# Mutating a minibinder against type III pantothenate kinase

The starting design is a 67-residue minibinder that lays an N-terminal loop and two helices against its target, a type III pantothenate kinase from Campylobacterales.

Target: MGYLSYNSSMILCDIGNTSVDLFSEGKRSKCRVEDFDPATFVEDVYYVSVNLSMNERIHGLANWYDLRKLIDWDKYYPSMGVDRVMVCEAIEDGVVVDAGSAITVDVMRNGIYDGGFIALGLYSAHEAYGRLSSALSMSFNFEVDLAKMAKNTPDALTIGFLAPLIEKIERLGKPLYITGGDGQLLSRFFSEAIVDEDLIFTGMNKLIEKGSKC

Starting binder: MRKRRKYTKEEDLKYIKERLEDVEMYEEEVKYFKDEGDKEKTEQKEEEVKHSLFQIEQTLLSMERRQ

Computed backbone of the complex, before any changes:
């Protein structure tokens, strides 16, 4: 067996408010924020975090590297979420859709950020309809034909919420990348999408590579 | 009219299994924060449980509707 060229001492870490996703040696794992102790790692860890209390716990750990500091913010906008930036860094050209608690849609063209938008996530919309009326507390129909007019409530909710969103995304062009926990559900409405739950780690790795070439 | 991504039964069952693992994890977190008296985190984790169950339900419905 020849020498392995991957960096086995490097860990990529996406720290959210409720969970931590780790990526090492081509494998993703997830743990709860409350079970996560950054001080136990001896490896170099490259991370992004939206968790303020975790950021304080990481502060001063010499083997933890904040990928936010490698971002060329002139390329994006100052208030843009770091998670959106990381998935954008994964692609040179195309549309990236992150279907999480919100649905975010961002466009990259030849390495240049061309803007995006934020929509309610699938579960948030489902819950919002239920809060309006018990009569609207219904499951969506992810098999519905979005081009048709509905004759039942599940189809009506799905078409009303998703047809404009899906149409807008399709008009932005290809290639289309879909990530996030709801990505598999949303992707049912597209014929040609690259569904990749690890896309953020691809972006993190590319950002590290750019930074190391200086 | 609209073309669609088609998922195999195996792919749908894999997604459901992963979401069930998330349910188990978030239910443990609900218990943890409830015992600590952290109402905000408890409610946040309860919503994560519900979101994972929503993903499972919608996948099962899609599988049924394709049959």
């Amino acid at each position: 067996m020849g020498y392995l060229s991957y960096n086995s001492s490097m860990i990529l870490c996406d720290i959210g408010n409720t969970s931590v996703d780790l990526f090492s040696e081509g494998k993703r794992s997830k743990c709860r924020v409350e079970d996560f102790d950054p001080a136990t790692f001896v490896e170099d860890v490259y991370y992004v975090s939206v968790n303020l209390s975790m950021n304080e716990r990481i502060h001063g750990l010499a083997n933890w590297y904040d990928l936010r500091k490698l971002i060329d913010w002139d390329k994006y906008y100052p208030s843009m979420g770091v998670d959106r930036v990381m998935v954008c860094e994964a692609i040179e050209d195309g549309v990236v859709v992150d279907a999480g608690s919100a649905i975010t849609v961002d466009v990259m063209r030849n390495g240049i950020y061309d803007g995006g938008f934020i929509a309610l996530g699938l579960y948030s919309a489902h819950e919002a309809y239920g809060r309006l009326s018990s009569a609207l507390s219904m499951s969506f129909n992810f098999e519905v034909d979005l081009a048709k007019m509905a004759k039942n409530t599940p189809d009506a909710l799905t078409i009303g919420f998703l047809a404009p969103l899906i149409e807008k995304i399709e008009r932005l062009g290809k290639p289309l990348y879909i990530t996030g926990g709801d990505g598999q559900l949303l992707s049912r409405f597209f014929s040609e999408a690259i569904v990749d739950e690890d896309l953020i780690f691809t972006g993190m790795n590319k950002l590290i590579e750019k930074g190391s070439k200086c | 009219m609209r073309k669609r991504r088609k998922y195999t039964k195996e792919e749908d069952l894999k997604y459901i299994k992963e979401r069930l693992e998330d349910v188990e994890m978030y239910e443990e977190e609900v218990k943890y924060f409830k015992d600590e008296g952290d109402k905000e985190k408890t409610e946040q984790k309860e919503e994560e449980v519900k979101h994972s169950l929503f993903q499972i339900e919608q996948t099962l419905l899609s599988m049924e509707r394709r049959q």

The binder's loop runs past target E143 and F189, and helix 1 stretches from target Q184 to R32 and E34. In helix 2, binder F54 and Q58 cover a largely hydrophobic surface that includes target L122, Y123, F140, F142 and L185, while binder H51 and Q55 hydrogen-bond to target D182. All structures and outcomes here are computed predictions, with no binding measurements behind them.

## E57->W and Q58->F

With binder mutations E57->W and Q58->F, the variant ranks lower than the start. W57 gives up a hydrogen bond to target S139 and rests against S139 and F142. F58 leaves target F140 and reaches R188 and F189. The new rings apparently do not repay the loss of the polar side chains, though either mutation could be responsible.

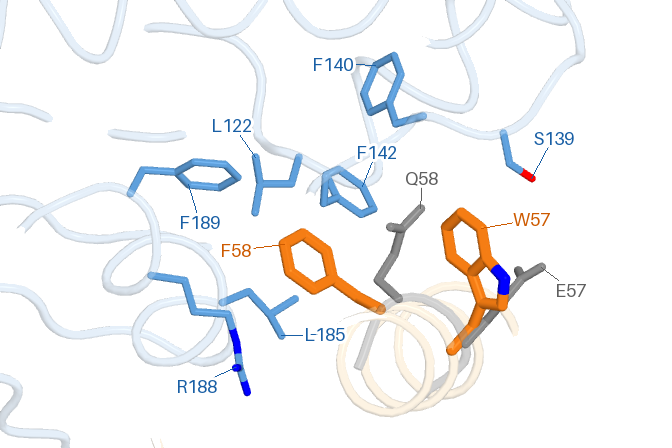
E57->W and Q58->F near target S139, F142 and F189, with old side chains gray, new ones orange and target residues blue. These views use one predicted model apiece and draw its polar contacts as dashes; the text goes by what most predictions agree on, which may be fewer bonds.

## E29->W and F54->V

E29->W with F54->V ranks about level with the start, which is retained. W29 trades a salt bridge to target R32 for wider packing along S19 and K30 to R32, and removes a negative charge near target E34. The smaller V54 keeps target Y123 and H126 but loses L122 and F140. A gain at one site may offset a loss at the other.

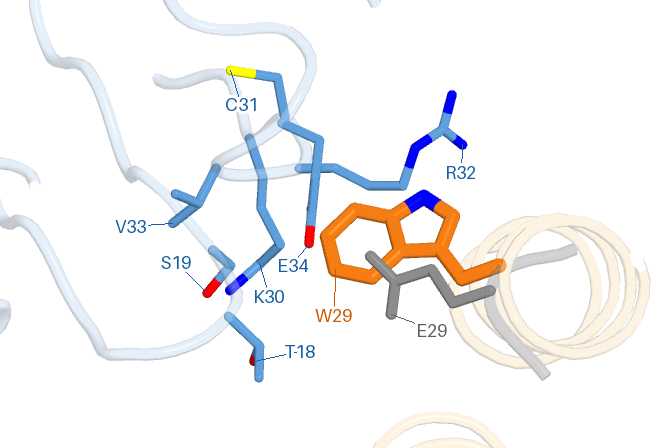
E29->W beside target S19, K30, C31 and R32.

## H51->L and L61->F

H51->L with L61->F is computed to be strongly unfavorable. The variant cannot be placed reliably, so its contacts are unknown. H51 in the starting design hydrogen-bonds to target D182, which leucine cannot do, whereas L61 only grazes target S139. Losing that bond is a plausible cause, but so is the added bulk of F61.

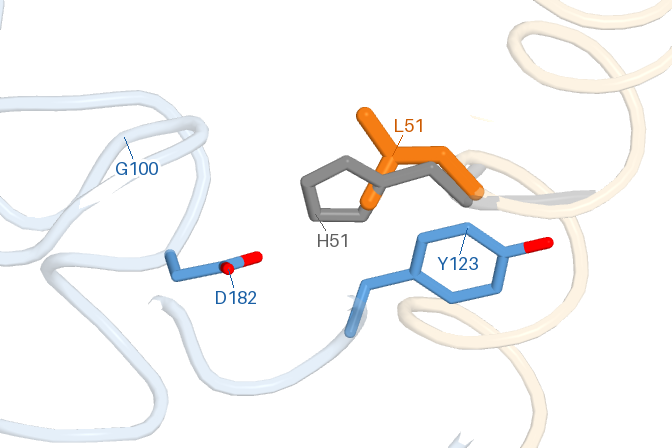
H51->L near target G100, Y123 and D182.

## F54->W and L61->H

By the model, F54->W with L61->H is less likely to bind than the start. W54 extends its packing to target F142 and L185, while H61 remains marginal. Nearby, binder E47 and K50 lose interactions with target Y123, and binder E57 loses its bond to target S139. The larger ring may unsettle its neighbors.

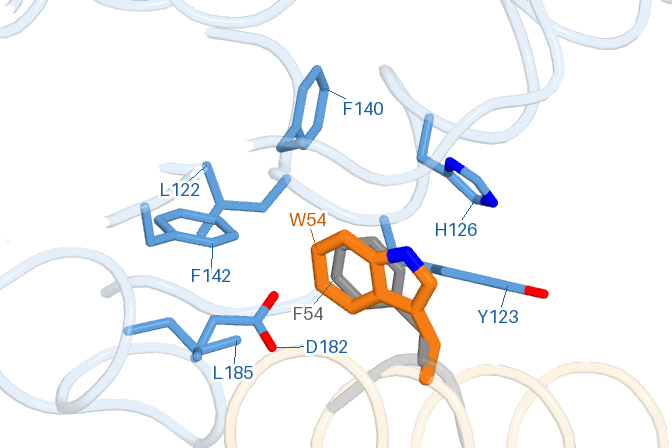
F54->W among target Y123, F140, F142 and L185.

## F33->W and E47->W

The variant carrying F33->W and E47->W ranks higher and becomes the best design so far. E47 hydrogen-bonds to target Y123 but sits near the like-charged E127. W47 instead lies against target S101, Y123 and E127 and hydrogen-bonds to E127. W33 turns packing against target E34 into a hydrogen bond. Tryptophan's uncharged ring and NH donor may suit both acidic sites, although the two contributions are not separated.

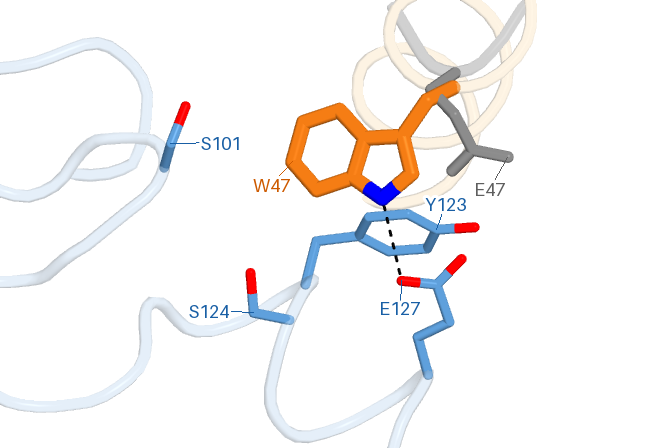
E47->W beside target S101, Y123 and E127.

## R4->D and F54->V

Adding R4->D and F54->V makes the design rank far lower. R4 hydrogen-bonds to the target backbone from F142 to V144, whereas D4 makes no lasting contact, perhaps because target E143 repels it. V54 touches only target F142. Since V54 is tolerated alongside W29, suspicion falls on the aspartate or on this particular combination.

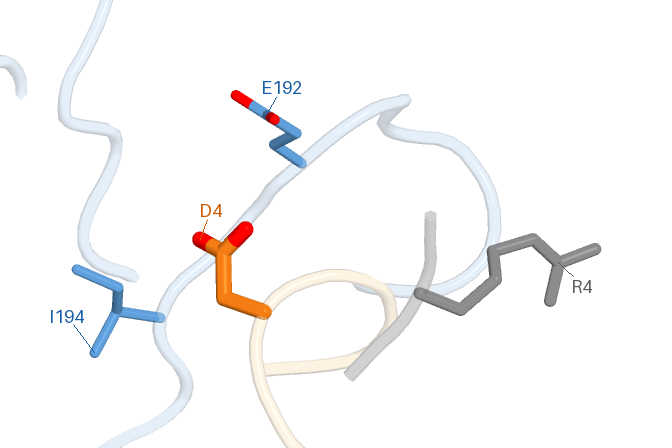
R4->D near target E192 and I194, with the previous binder overlaid on the variant's pose.

## K50->I and F54->L

Together, K50->I and F54->L are computed to be highly unfavorable. Both original residues lean on target Y123, and F54 also meets target L122, H126 and F140. Changing both may undermine this shared patch, but the predicted pose is too uncertain to show how.

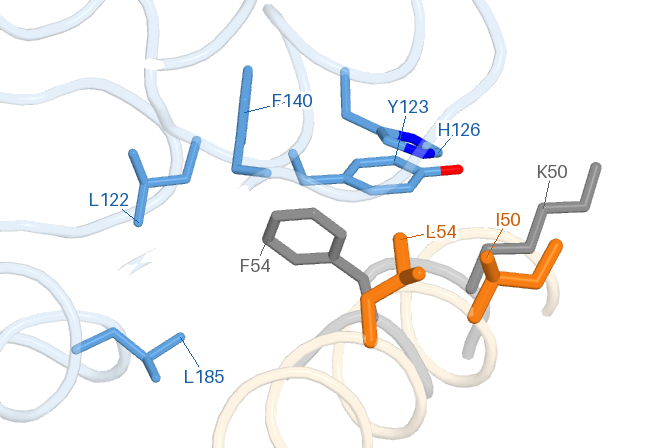
K50->I and F54->L near target L122, Y123, H126 and F140.

## R4->M and W47->D

R4->M with W47->D leaves the ranking essentially unchanged, and the variant is not kept. M4 gives up arginine's bonds to the target backbone and nestles against target E143, R188 and F189. D47 hydrogen-bonds to target Y123 but loses the ring packing and puts an acid back near target E127. The effects may cancel.

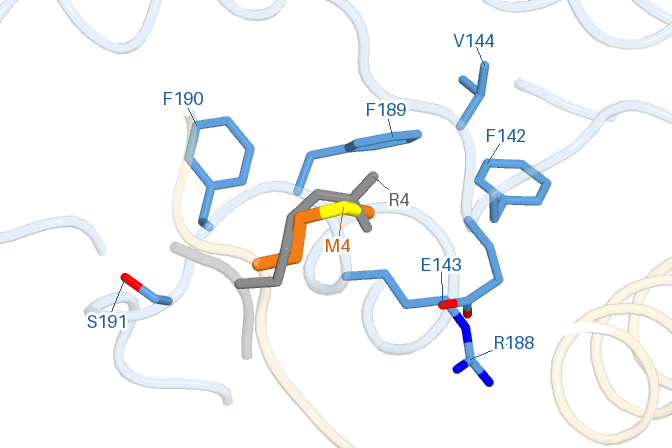
R4->M beside target E143, R188 and F189.

## Y7->L and R65->V

With Y7->L and R65->V, the design is less likely to bind, by the model. L7 still touches target Q184 and R188 but has no hydroxyl for S187. V65 retains contact with target E143 while losing hydrogen bonds to N141 and the F140 backbone. Both mutations remove polar interactions, which probably explains the decline.

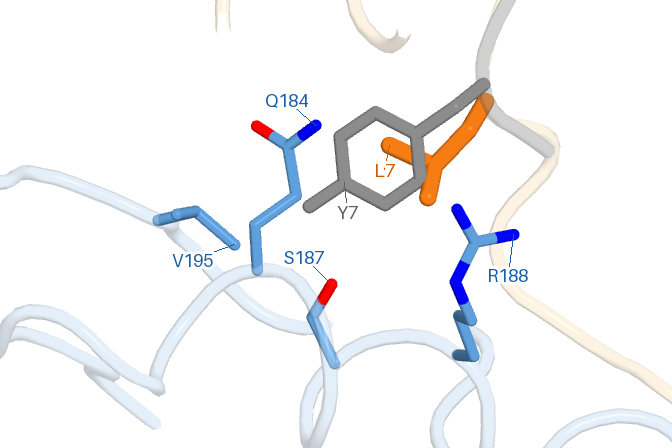
Y7->L near target Q184, S187 and R188.

## R5->K and R66->Q

R5->K with R66->Q is computed to be roughly neutral and is not carried forward. K5 keeps the backbone-to-backbone hydrogen bond with target F190 but loses contact with S187, A193 and V195. Q66 stays against target E143 and removes a positive charge near target R188. Neither arginine appears essential in this combination.

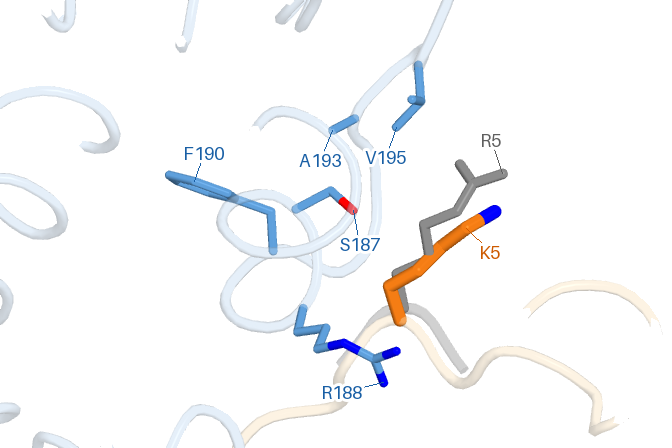
R5->K beside target F190, A193 and V195.

## W47->D and S62->A

W47->D paired with S62->A ranks lower than the best design so far. D47 again exchanges ring packing for a bond to target Y123 and a like charge near E127. A62 touches target R188 but loses serine's hydrogen bond to target E143. Compared with the earlier D47 variant, the drop could reflect that lost bond, the absence of M4, or both.

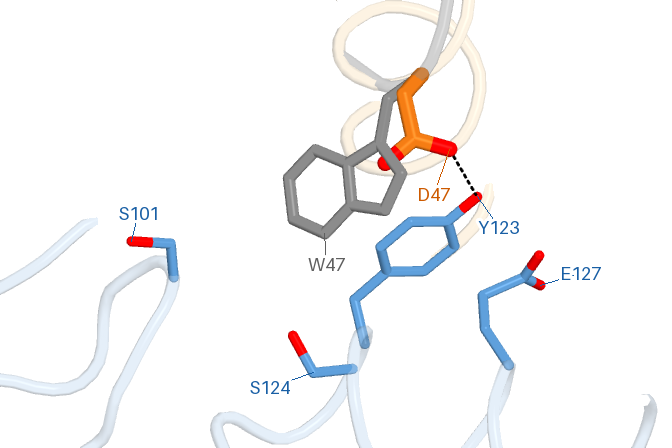
W47->D near target S101, Y123 and E127.

## Q55->N and S62->W

The combination of Q55->N and S62->W is computed to be unfavorable. The shorter N55 holds on to target D182 and L185 but no longer bonds to the G181 backbone. W62 replaces a hydrogen bond to target E143 with packing on F142, E143 and R188. Binder R4 also loses its hold on target E143, which suggests crowding.

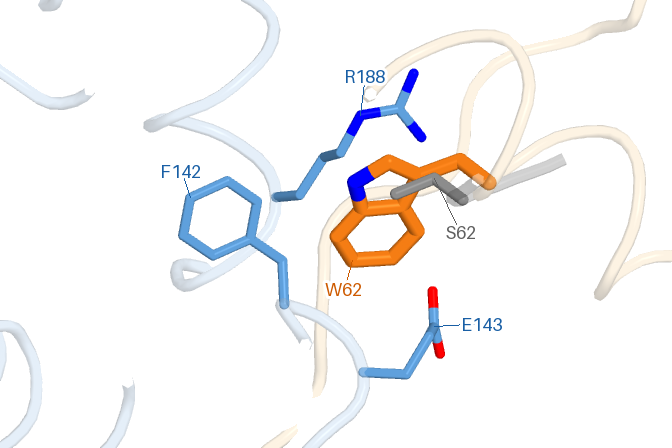
S62->W beside target F142, E143 and R188.

## Y15->K and E28->D

By the model, Y15->K and E28->D make binding much less likely. K15 preserves contacts with target G181 and Q184 and even adds a salt bridge to E197. D28, one carbon shorter than glutamate, loses its salt bridge and packing with target R32. That loss or the missing tyrosine ring may matter, but the contacts do not fully explain so large a drop.

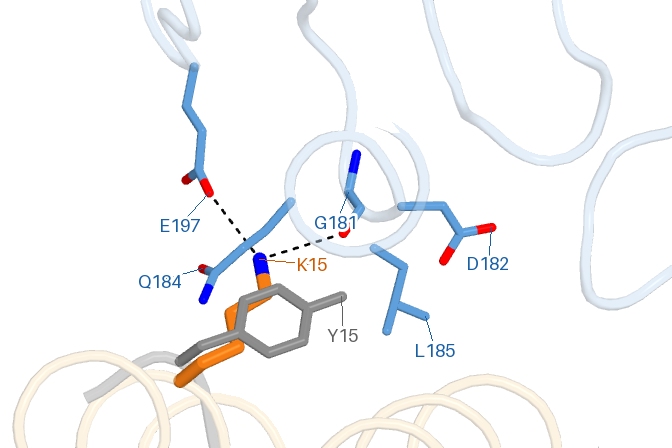
Y15->K near target G181, Q184 and E197.

## Y7->D and Q58->V

The variant with Y7->D and Q58->V ranks lower. D7 forms a salt bridge with target R188 at the cost of tyrosine's packing and its bond to target S187. V58 keeps target F142 and L185 but no longer reaches S139 or F140. Reduced coverage by the shorter side chains is a likely reason.

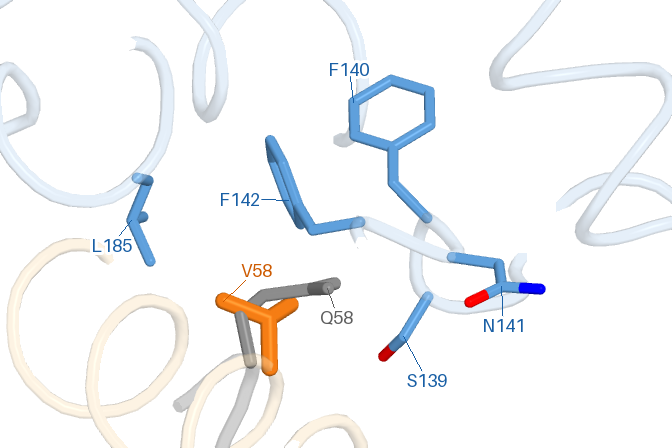
Q58->V among target S139, F140, F142 and L185.

## R4->M and E29->S

R4->M with E29->S is computed to be favorable, and both mutations join the best design so far. M4 again swaps bonds to the target backbone for a seat against target E143, R188 and F189. S29 surrenders the salt bridge to target R32 but replaces a like-charge encounter with target E34 by a hydrogen bond. Relieving that repulsion may help, as may methionine's flexible, nonpolar chain; neither is tested alone.

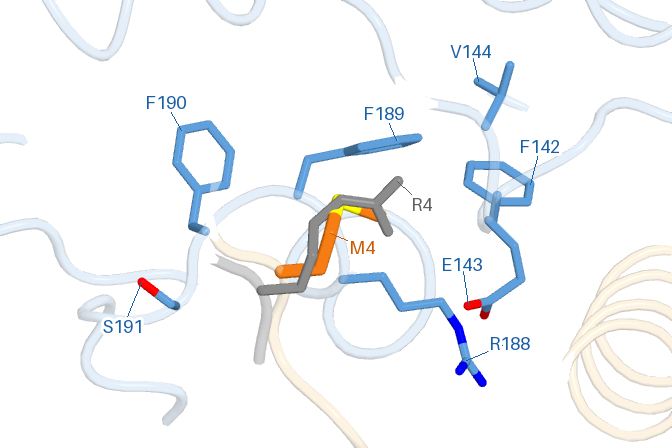
R4->M near target E143, V144, R188 and F189.

## R2->Y and Q55->R

R2->Y with Q55->R ranks on a par with this new best design, which stays in place. Y2 exchanges a salt bridge to target E170 for a bond to the target's V144 backbone and packing on D145, L146 and F189. R55 keeps the bond to target G181 and forms a salt bridge with D182, but leaves L185. These look like even trades.

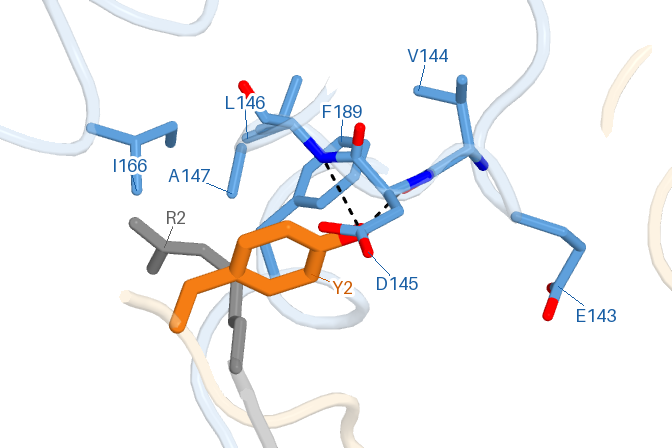
R2->Y beside target V144, D145, L146 and F189.

## K6->H and E11->P

K6->H and E11->P give a variant that ranks lower. Neither K6 nor H6 steadily engages the target. P11 gains a backbone hydrogen bond to target Q184, which E11 only brushes. However, binder R2 loses target E170, and binder M4 loses target E143 and F189. Proline's rigid backbone early in helix 1 may redirect the preceding loop.

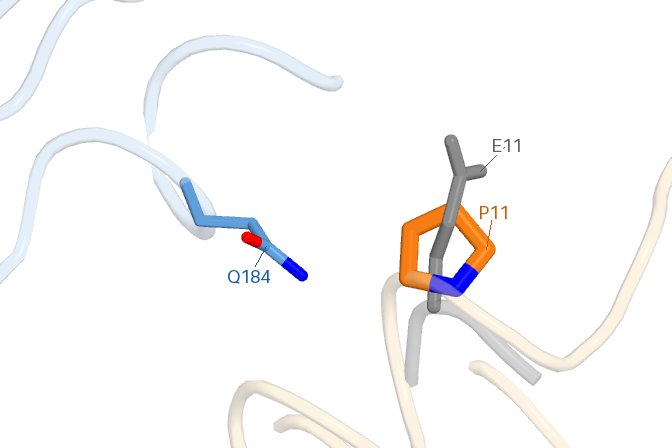
E11->P beside target Q184.

## The final design: R4->M, E29->S, F33->W and E47->W

The best design overall carries these four mutations, ranks far higher than the start and has a confidently predicted interface.

Final binder: MRKMRKYTKEEDLKYIKERLEDVEMYEESVKYWKDEGDKEKTEQKEWEVKHSLFQIEQTLLSMERRQ

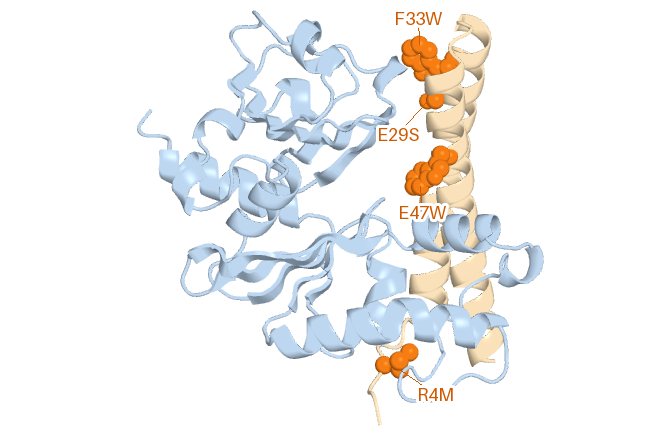
The final complex, with the target pale blue, the binder pale orange and the mutated side chains as orange spheres.

## What this target wants from a binder

Because the mutations come in pairs, preferences at single positions remain inferences. In helix 2, the predictions favor aromatic W47 and F54 around target Y123, with hydrogen-bonding H51 and Q55 facing target D182. They also favor keeping polar Q58, S62 and R65 along target S139 to E143.

In helix 1, the favored design offers target E34 the uncharged donors S29 and W33, reaches target R32 with the long acid E28, and retains Y15 against target Q184. In the loop, it sets nonpolar M4 against target F189 and uses Y7 for both packing and a bond to target S187.

The predictions argue against an acid at binder position 4, proline at 11, and shorter side chains at 7, 28 or 58. They also caution against replacing hydrogen-bonding residues in helix 2 with purely hydrophobic ones, or adding bulk at 54, 57, 58 or 62: extra packing alone does not ensure a higher rank.